Biochemist: The target is a cupin domain-containing protein from the Terrabacteria group, possibly a single domain: MLDELDAVAAAPDHHIVLFEDDRVRVLETLIRPGEETAVHTHVWSGVLYVIGWSACIRTDEHGTVMMDSVRDGVSPAPGTAIAAAPIPPHALRNVGTQDIHLILTEFKT

The starting design is an 87-residue minibinder: SEKMKELLKEMIEVAKKAKTAEEFLEEYAKVREKYGEPPPTDEFIEAVFELKEKHGYKKLKKAFTELFKALLFAEEQGEKDEEFDNV

A model of the two together, with the target as the first chain:
Amino acid sequence: MLDELDAVAAAPDHHIVLFEDDRVRVLETLIRPGEETAVHTHVWSGVLYVIGWSACIRTDEHGTVMMDSVRDGVSPAPGTAIAAAPIPPHALRNVGTQDIHLILTEFKT
Amino acid sequence: SEKMKELLKEMIEVAKKAKTAEEFLEEYAKVREKYGEPPPTDEFIEAVFELKEKHGYKKLKKAFTELFKALLFAEEQGEKDEEFDNV
């Protein structure tokens, strides 16, 4: 049964499936300056590889700010890999001048 | 395990060096056999070709390189208990 808020189903404009089998899914995320994703979730743990980062604001499904990257000091360096936890429904808006460009490897446990 | 870490390091090199999906799958299977793992499933093989068709081999190569790096990171991270929220 598909989760309607899963990133691929709910925010397809910003999540491209590069590979998927019964154990893993690899997503490419690209959010250009001024763009905002639809509300979506990521239900699996994974590893986030940062190709590019920009100032951004995460809001919950009601529009309440969950994270502001500048305010909160969130600036992962390009070229690094980070353990990534599942996250509840949210939208992400690129308020900076660079592409947010990520590869997320999700582990379907 | 140290065996799994070495397998994953070899898989990263396979993903970097392969020039086609066919070459990738051939070398991937050889490394699995070397480490006593089952051969790739038909489902895995079909998924590789389907995604190559949709996105081209260059993007698929990046996906597998990052997949194997992520698996290696996860194997090493079992020694540390840190996580970052997804996006």
């Amino acid at each position: 049964m598909l989760d309607e808020l899963d990133a691929v189903a709910a925010a397809p404009d910003h999540h491209i499936v590069l590979f998927e089998d019964d154990r893993v899914r690899v997503l490419e995320t690209l959010i250009r300056p001024g763009e905002e994703t639809a509300v979506h979730t990521h239900v699996w743990s994974g590893v986030l590889y940062v190709i590019g980062w920009s100032a951004c604001i995460r809001t919950d499904e009601h529009g309440t700010v969950m994270m502001d990257s500048v305010r909160d000091g969130v600036s992962p360096a390009p070229g690094t890999a980070i353990a990534a936890a599942p996250i509840p429904p949210h939208a992400l808006r690129n308020v900076g001048t660079q592409d947010i460009h990520l590869i997320l490897t999700e582990f379907k446990t | 395990s140290e065996k799994m870490k070495e397998l994953l390091k070899e898989m990263i090199e396979v993903a970097k060096k392969a020039k086609t999906a066919e070459e990738f799958l051939e070398e991937y299977a050889k490394v699995r056999e070397k480490y006593g793992e089952p051969p790739p499933t038909d489902e895995f093989i079909e998924a590789v070709f389907e995604l190559k068709e949709k996105h081209g081999y260059k993007k698929l190569k990046k996906a597998f390189t990052e997949l194997f790096k992520a698996l290696l990171f996860a194997e090493e991270q079992g020694e540390k208990d840190e996580e970052f929220d997804n996006v």

How does it sit?

Structural biologist: Its third and fourth helices lie against the target's strands, and its tail reaches loops containing target His40 and His90. Every binding outcome here is inferred from predicted structures; nothing is measured.

Biochemist: The first step is L67R. What does that leucine touch?

Structural biologist: Target Phe19, Val24 and Val26, from helix 4. The variant badly underperforms the start in silico. It has no reliable placement, probably because a charge is costly to bury among nonpolar side chains.

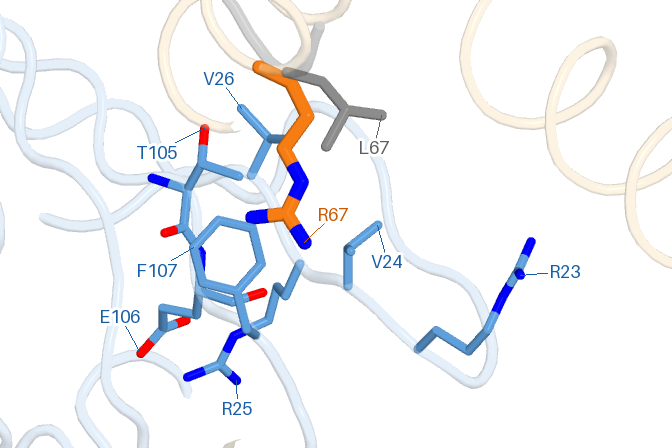
L67R overlaid on the earlier pose near target Val24 and Val26, with the old side chain gray, the new orange and target residues blue. Throughout, dashed lines are the polar contacts of just the one model drawn; the text follows the consensus of the predictions, so the two can differ.

Biochemist: And V48F, in helix 3?

Structural biologist: Binder Val48 makes no consistent target contact. The mutation underperforms, leaving the docking uncertain. The contacts don't explain why.

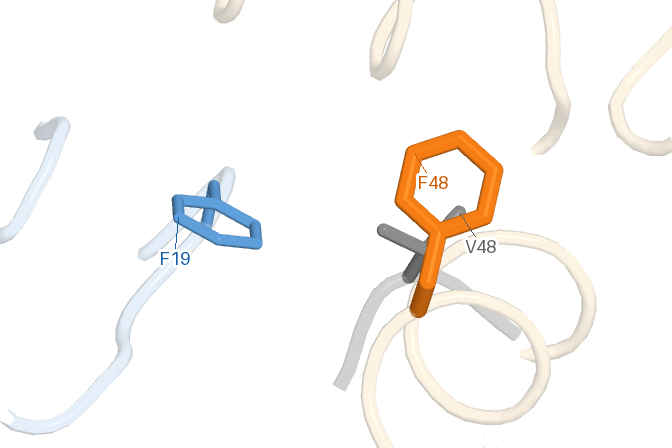
V48F overlaid on the earlier pose, with target Phe19.

Biochemist: What about F84M, in the tail?

Structural biologist: The phenylalanine rests on target Val74 and Ile82. Methionine underperforms it, with no dependable binding mode. A flexible chain may anchor the tail less well than a broad ring.

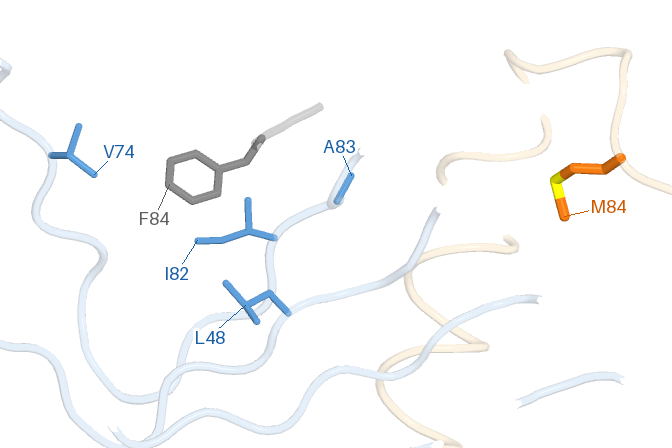
F84M overlaid on the earlier pose, beside target Val74 and Ile82.

Biochemist: E43K reverses a charge in helix 3. What happens?

Structural biologist: The glutamate has no regular partner on the target. This variant underperforms the start and cannot be placed with confidence. No specific lost contact accounts for that.

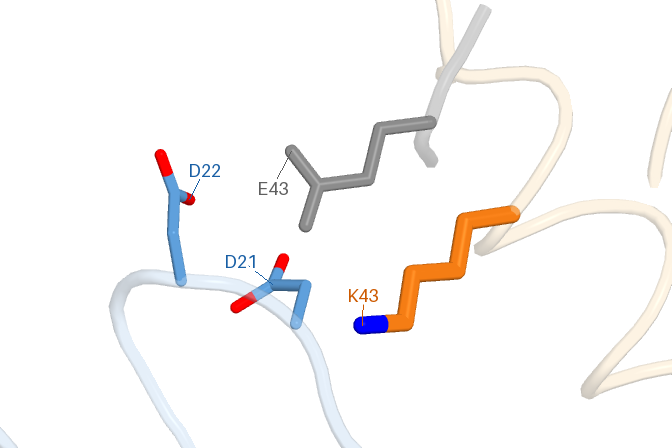
E43K with target Asp21 and Asp22.

Biochemist: How does E66I fare?

Structural biologist: Binder Glu66, in helix 4, lies against target Tyr49 and Ile103. Isoleucine outperforms it by a wide margin in silico, making this the current lead. It keeps both partners, while the binder shifts and its Ala47 meets target Phe19. That hydrophobic patch likely prefers a hydrocarbon to a carboxylate that must shed water.

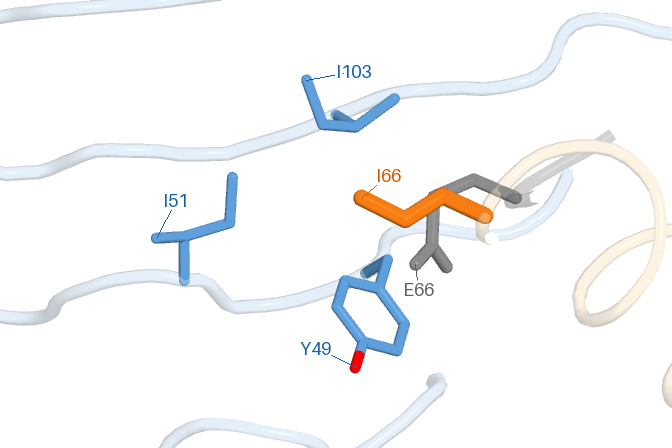
E66I with target Tyr49, Ile51 and Ile103.

Biochemist: What about I66L together with A70M?

Structural biologist: The isoleucine covers that patch, and binder Ala70 sits on target Val47 and Thr105. The pair greatly underperforms the current lead, and no clear arrangement emerges. Methionine may overfill the alanine's space, or leucine's branching may fit poorly; this step cannot separate them.

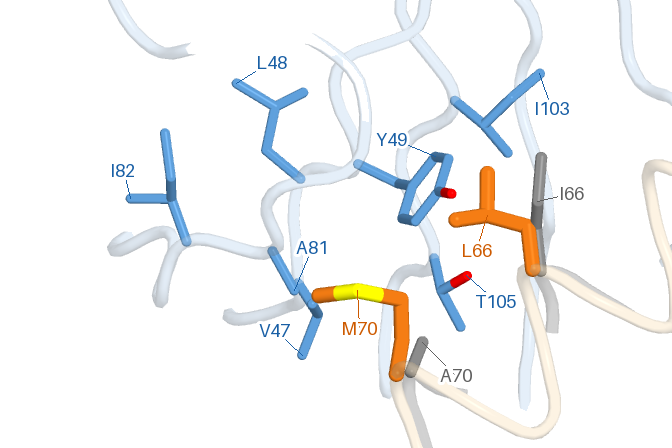
I66L and A70M overlaid on the earlier pose, with target Val47, Tyr49, Ile103 and Thr105.

Biochemist: And K34D, over in helix 2?

Structural biologist: That lysine has no lasting contact with the target. Aspartate underperforms it. It finds no partner either, but the binder moves, bringing its Glu43 near target Asp22. Repulsion there might contribute indirectly.

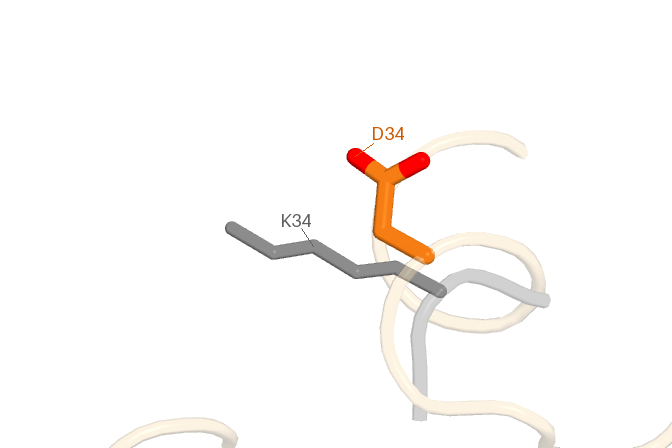
K34D, with no target residue near enough to draw.

Biochemist: What comes of combining K59E and L71F?

Structural biologist: In helix 4, Lys59 leans on target Leu18 and forms a salt bridge with target Glu28, while binder Leu71 grazes target Phe107. Together the mutations underperform severely, with no trustworthy docking. Replacing the bridge with like charges is a plausible cause, but so is the added ring.

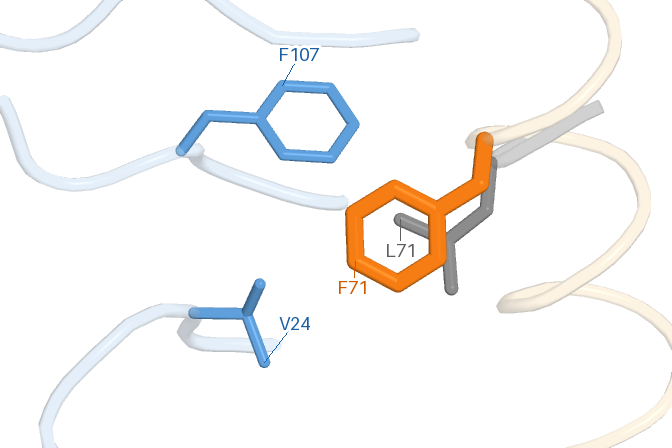
L71F with target Val24 and Phe107.

Biochemist: And L71M alone?

Structural biologist: Starting from leucine's light touch on target Phe107, it performs about level with the current lead, so leucine stays. Methionine brushes the same ring, suggesting that a similarly sized nonpolar chain serves equally well.

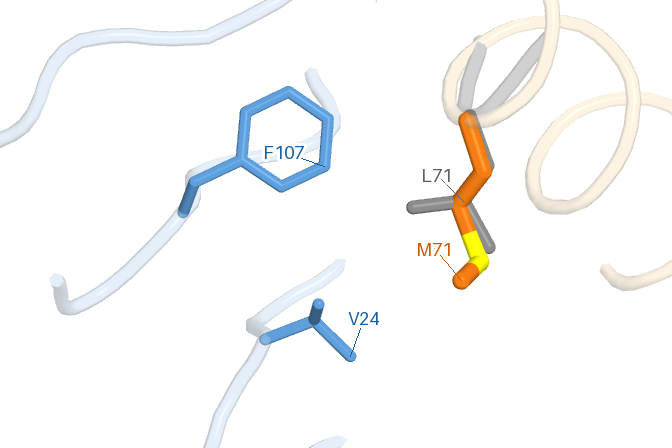
L71M with target Val24 and Phe107.

Biochemist: What about L71W?

Structural biologist: It replaces the same leucine at the edge of target Phe107, and underperforms heavily in silico. The binder's position becomes uncertain. Since methionine is tolerated, the rigid bulk of the indole is the likely problem.

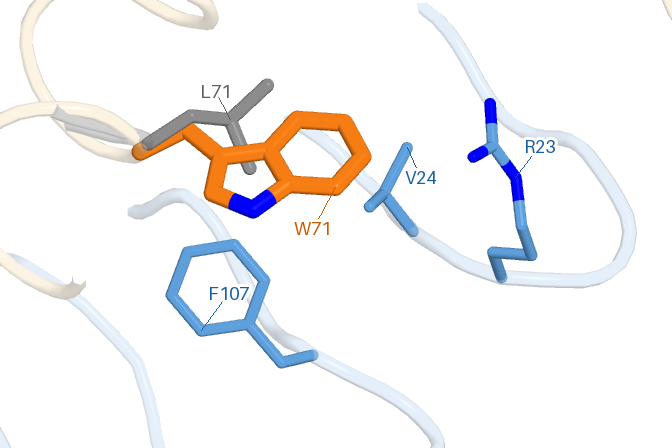
L71W with target Arg23, Val24 and Phe107.

Biochemist: The next step pairs A47G with K62F. Where are they?

Structural biologist: Ala47, in helix 3, contacts target Phe19; Lys62, in helix 4, just reaches target Ile51. The combination outperforms the current lead, and both mutations carry forward. Glycine skims target Phe19 and Glu20, while the new phenylalanine lies on target Ile51 and Ile103. Wider hydrophobic coverage could explain the gain, though neither mutation is tested alone. Binder Glu43 also meets target Asp21, and like charges draw close: binder Glu43 to target Asp22, and binder Arg32 to target Arg23.

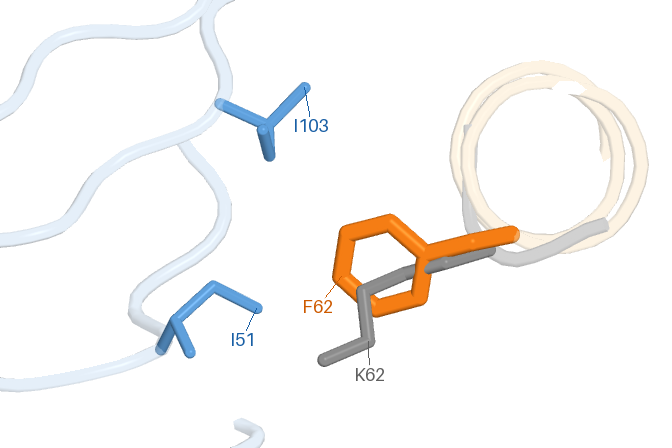
K62F with target Ile51 and Ile103.

Biochemist: How does L51F do?

Structural biologist: Binder Leu51, in helix 3, rests against target Leu18. Phenylalanine underperforms it by a long way. The ring keeps that partner, but the binder shifts, gaining tail contacts while its Glu43 leaves target Asp21. Perhaps the extra volume displaces the helix.

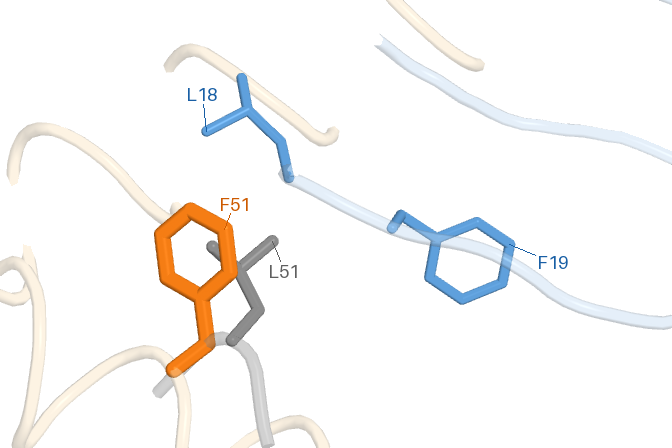
L51F with target Leu18 and Phe19.

Biochemist: And F44I, in the same helix?

Structural biologist: Binder Phe44 meets target Phe19. In silico, the mutation sharply underperforms. Isoleucine only grazes target Phe19 and Asp21, and the binder moves. The shorter side chain probably cannot replace the contact between two aromatic residues.

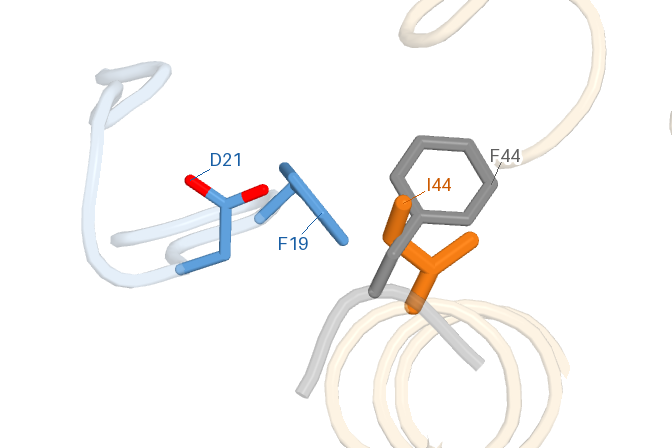
F44I with target Phe19 and Asp21.

Biochemist: What does G47N do?

Structural biologist: The glycine lightly touches target Phe19 and Glu20. Asparagine greatly underperforms it, despite contacting target Phe19 and hydrogen-bonding to the backbone of Glu20. The binder shifts, and its Glu43 loses contact with target Asp21 and Asp22. This spot seems better suited to something as small as glycine or alanine.

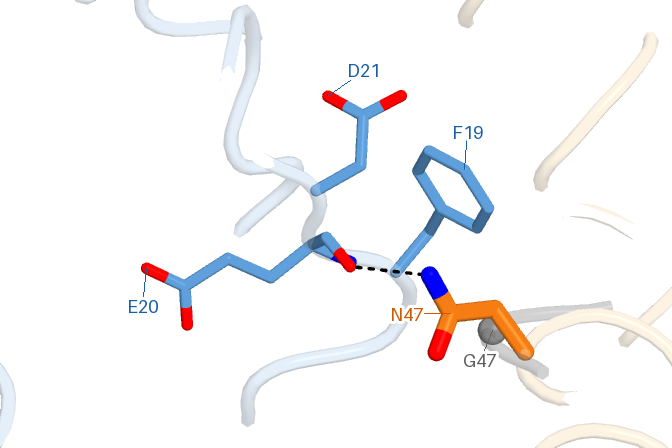
G47N with target Phe19, Glu20 and Asp21.

Biochemist: And F64R?

Structural biologist: Binder Phe64 reaches target Phe19 from helix 4. This variant underperforms by a large margin. Arginine hardly engages the ring, and the binder resettles with its Leu51 against it. A charged group is presumably poor cover for that aromatic surface.

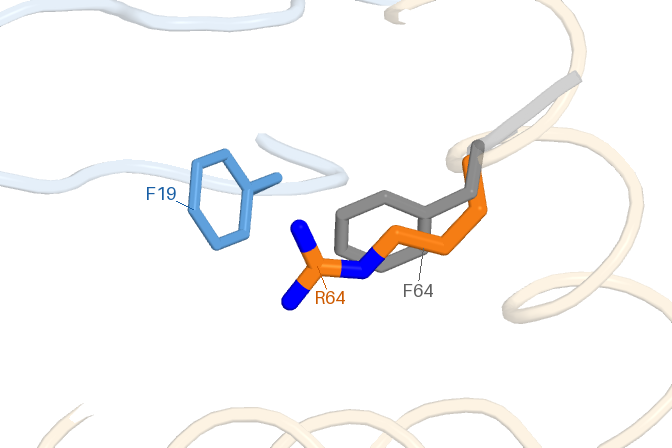
F64R with target Phe19.

Biochemist: What about A63V, next door?

Structural biologist: The alanine sits on target Leu18. Valine outperforms it in silico and joins the current lead. It keeps that contact, probably filling the space more fully. As the binder adjusts, its Thr41 hydrogen-bonds to target Asp22, its Phe44 meets target Asp21 and its His55 meets target Leu18, although its Leu67 leaves target Val26.

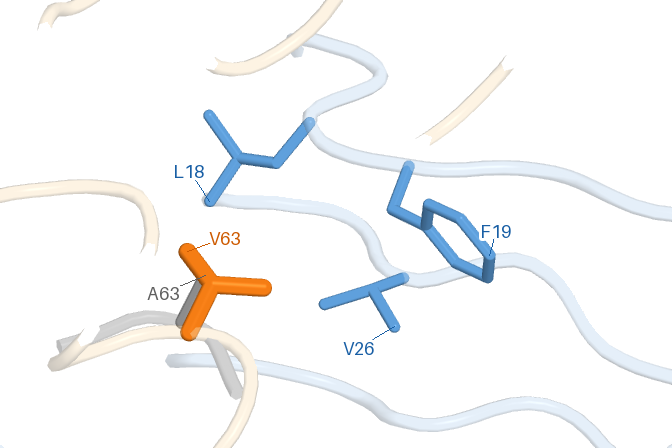
A63V with target Leu18, Phe19 and Val26.

Biochemist: And V63F?

Structural biologist: Compared with valine on target Leu18, phenylalanine underperforms drastically. It lies on target Phe19 and Val26 instead. The binder loses its Thr41 hydrogen bond, its Phe44 contact with target Asp21 and its Lys59 contact with target Leu18. The site apparently accommodates only modest growth beyond alanine.

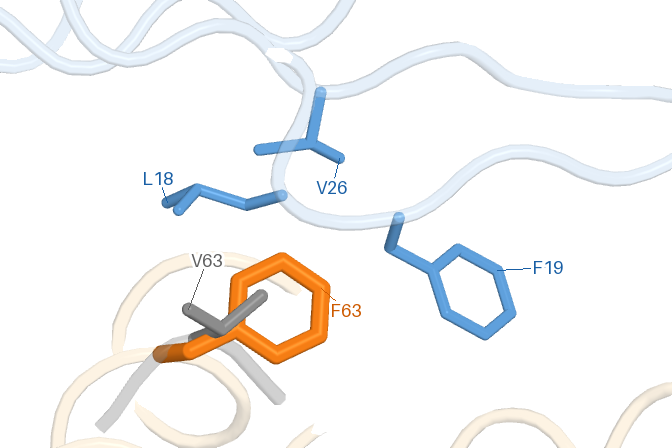
V63F with target Leu18, Phe19 and Val26.

Biochemist: How about H55R?

Structural biologist: The histidine, in helix 3, lies against target Leu18. The result is essentially unchanged, so histidine stays. Arginine makes the same contact, perhaps through the hydrocarbon part of its side chain.

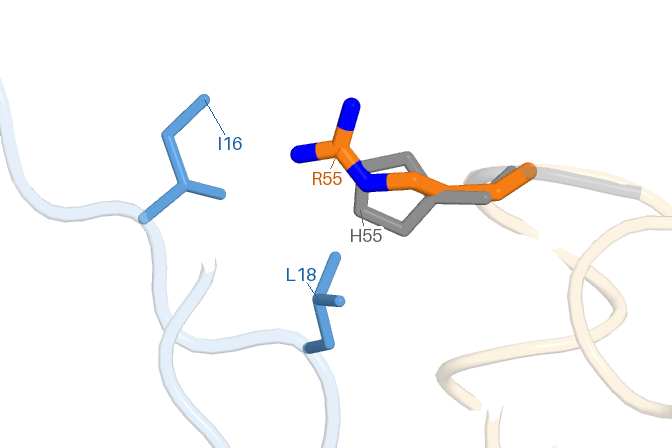
H55R with target Ile16 and Leu18.

Biochemist: Which design ranks highest overall?

Structural biologist: The one carrying E66I, A47G, K62F and A63V, which far outperforms the start in silico and has a confidently predicted interface. Its sequence is: SEKMKELLKEMIEVAKKAKTAEEFLEEYAKVREKYGEPPPTDEFIEGVFELKEKHGYKKLKFVFTILFKALLFAEEQGEKDEEFDNV

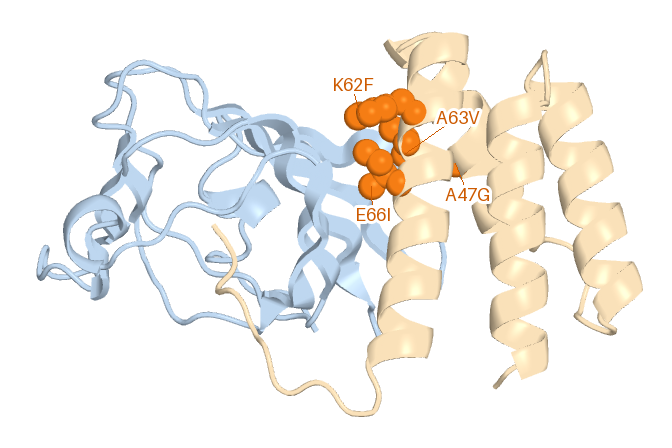
The whole final complex, with the target pale blue, the binder pale orange and side chains that differ from the start as orange spheres.

Biochemist: So what does this target want from a binder?

Structural biologist: The predictions favor nonpolar side chains sized to fit its strands. The clearest gain is binder Ile66 on target Tyr49 and Ile103, with Phe62 alongside it favored jointly with Gly47. Binder Phe44, Phe64 and Leu67 surround target Phe19, while the moderately sized Leu51 and Val63 cover target Leu18. Aromatic Phe84 suits the binder's tail. Keeping binder Ala70 small and preserving Lys59's salt bridge to target Glu28 also look sensible, though that evidence comes from paired mutations.

The predictions disfavor the charged residues tried at binder positions 64, 66 and 67, large rings at 51, 63 and 71, and asparagine at 47. Even positions without a consistent contact, such as 34 and 48, are not necessarily free to change.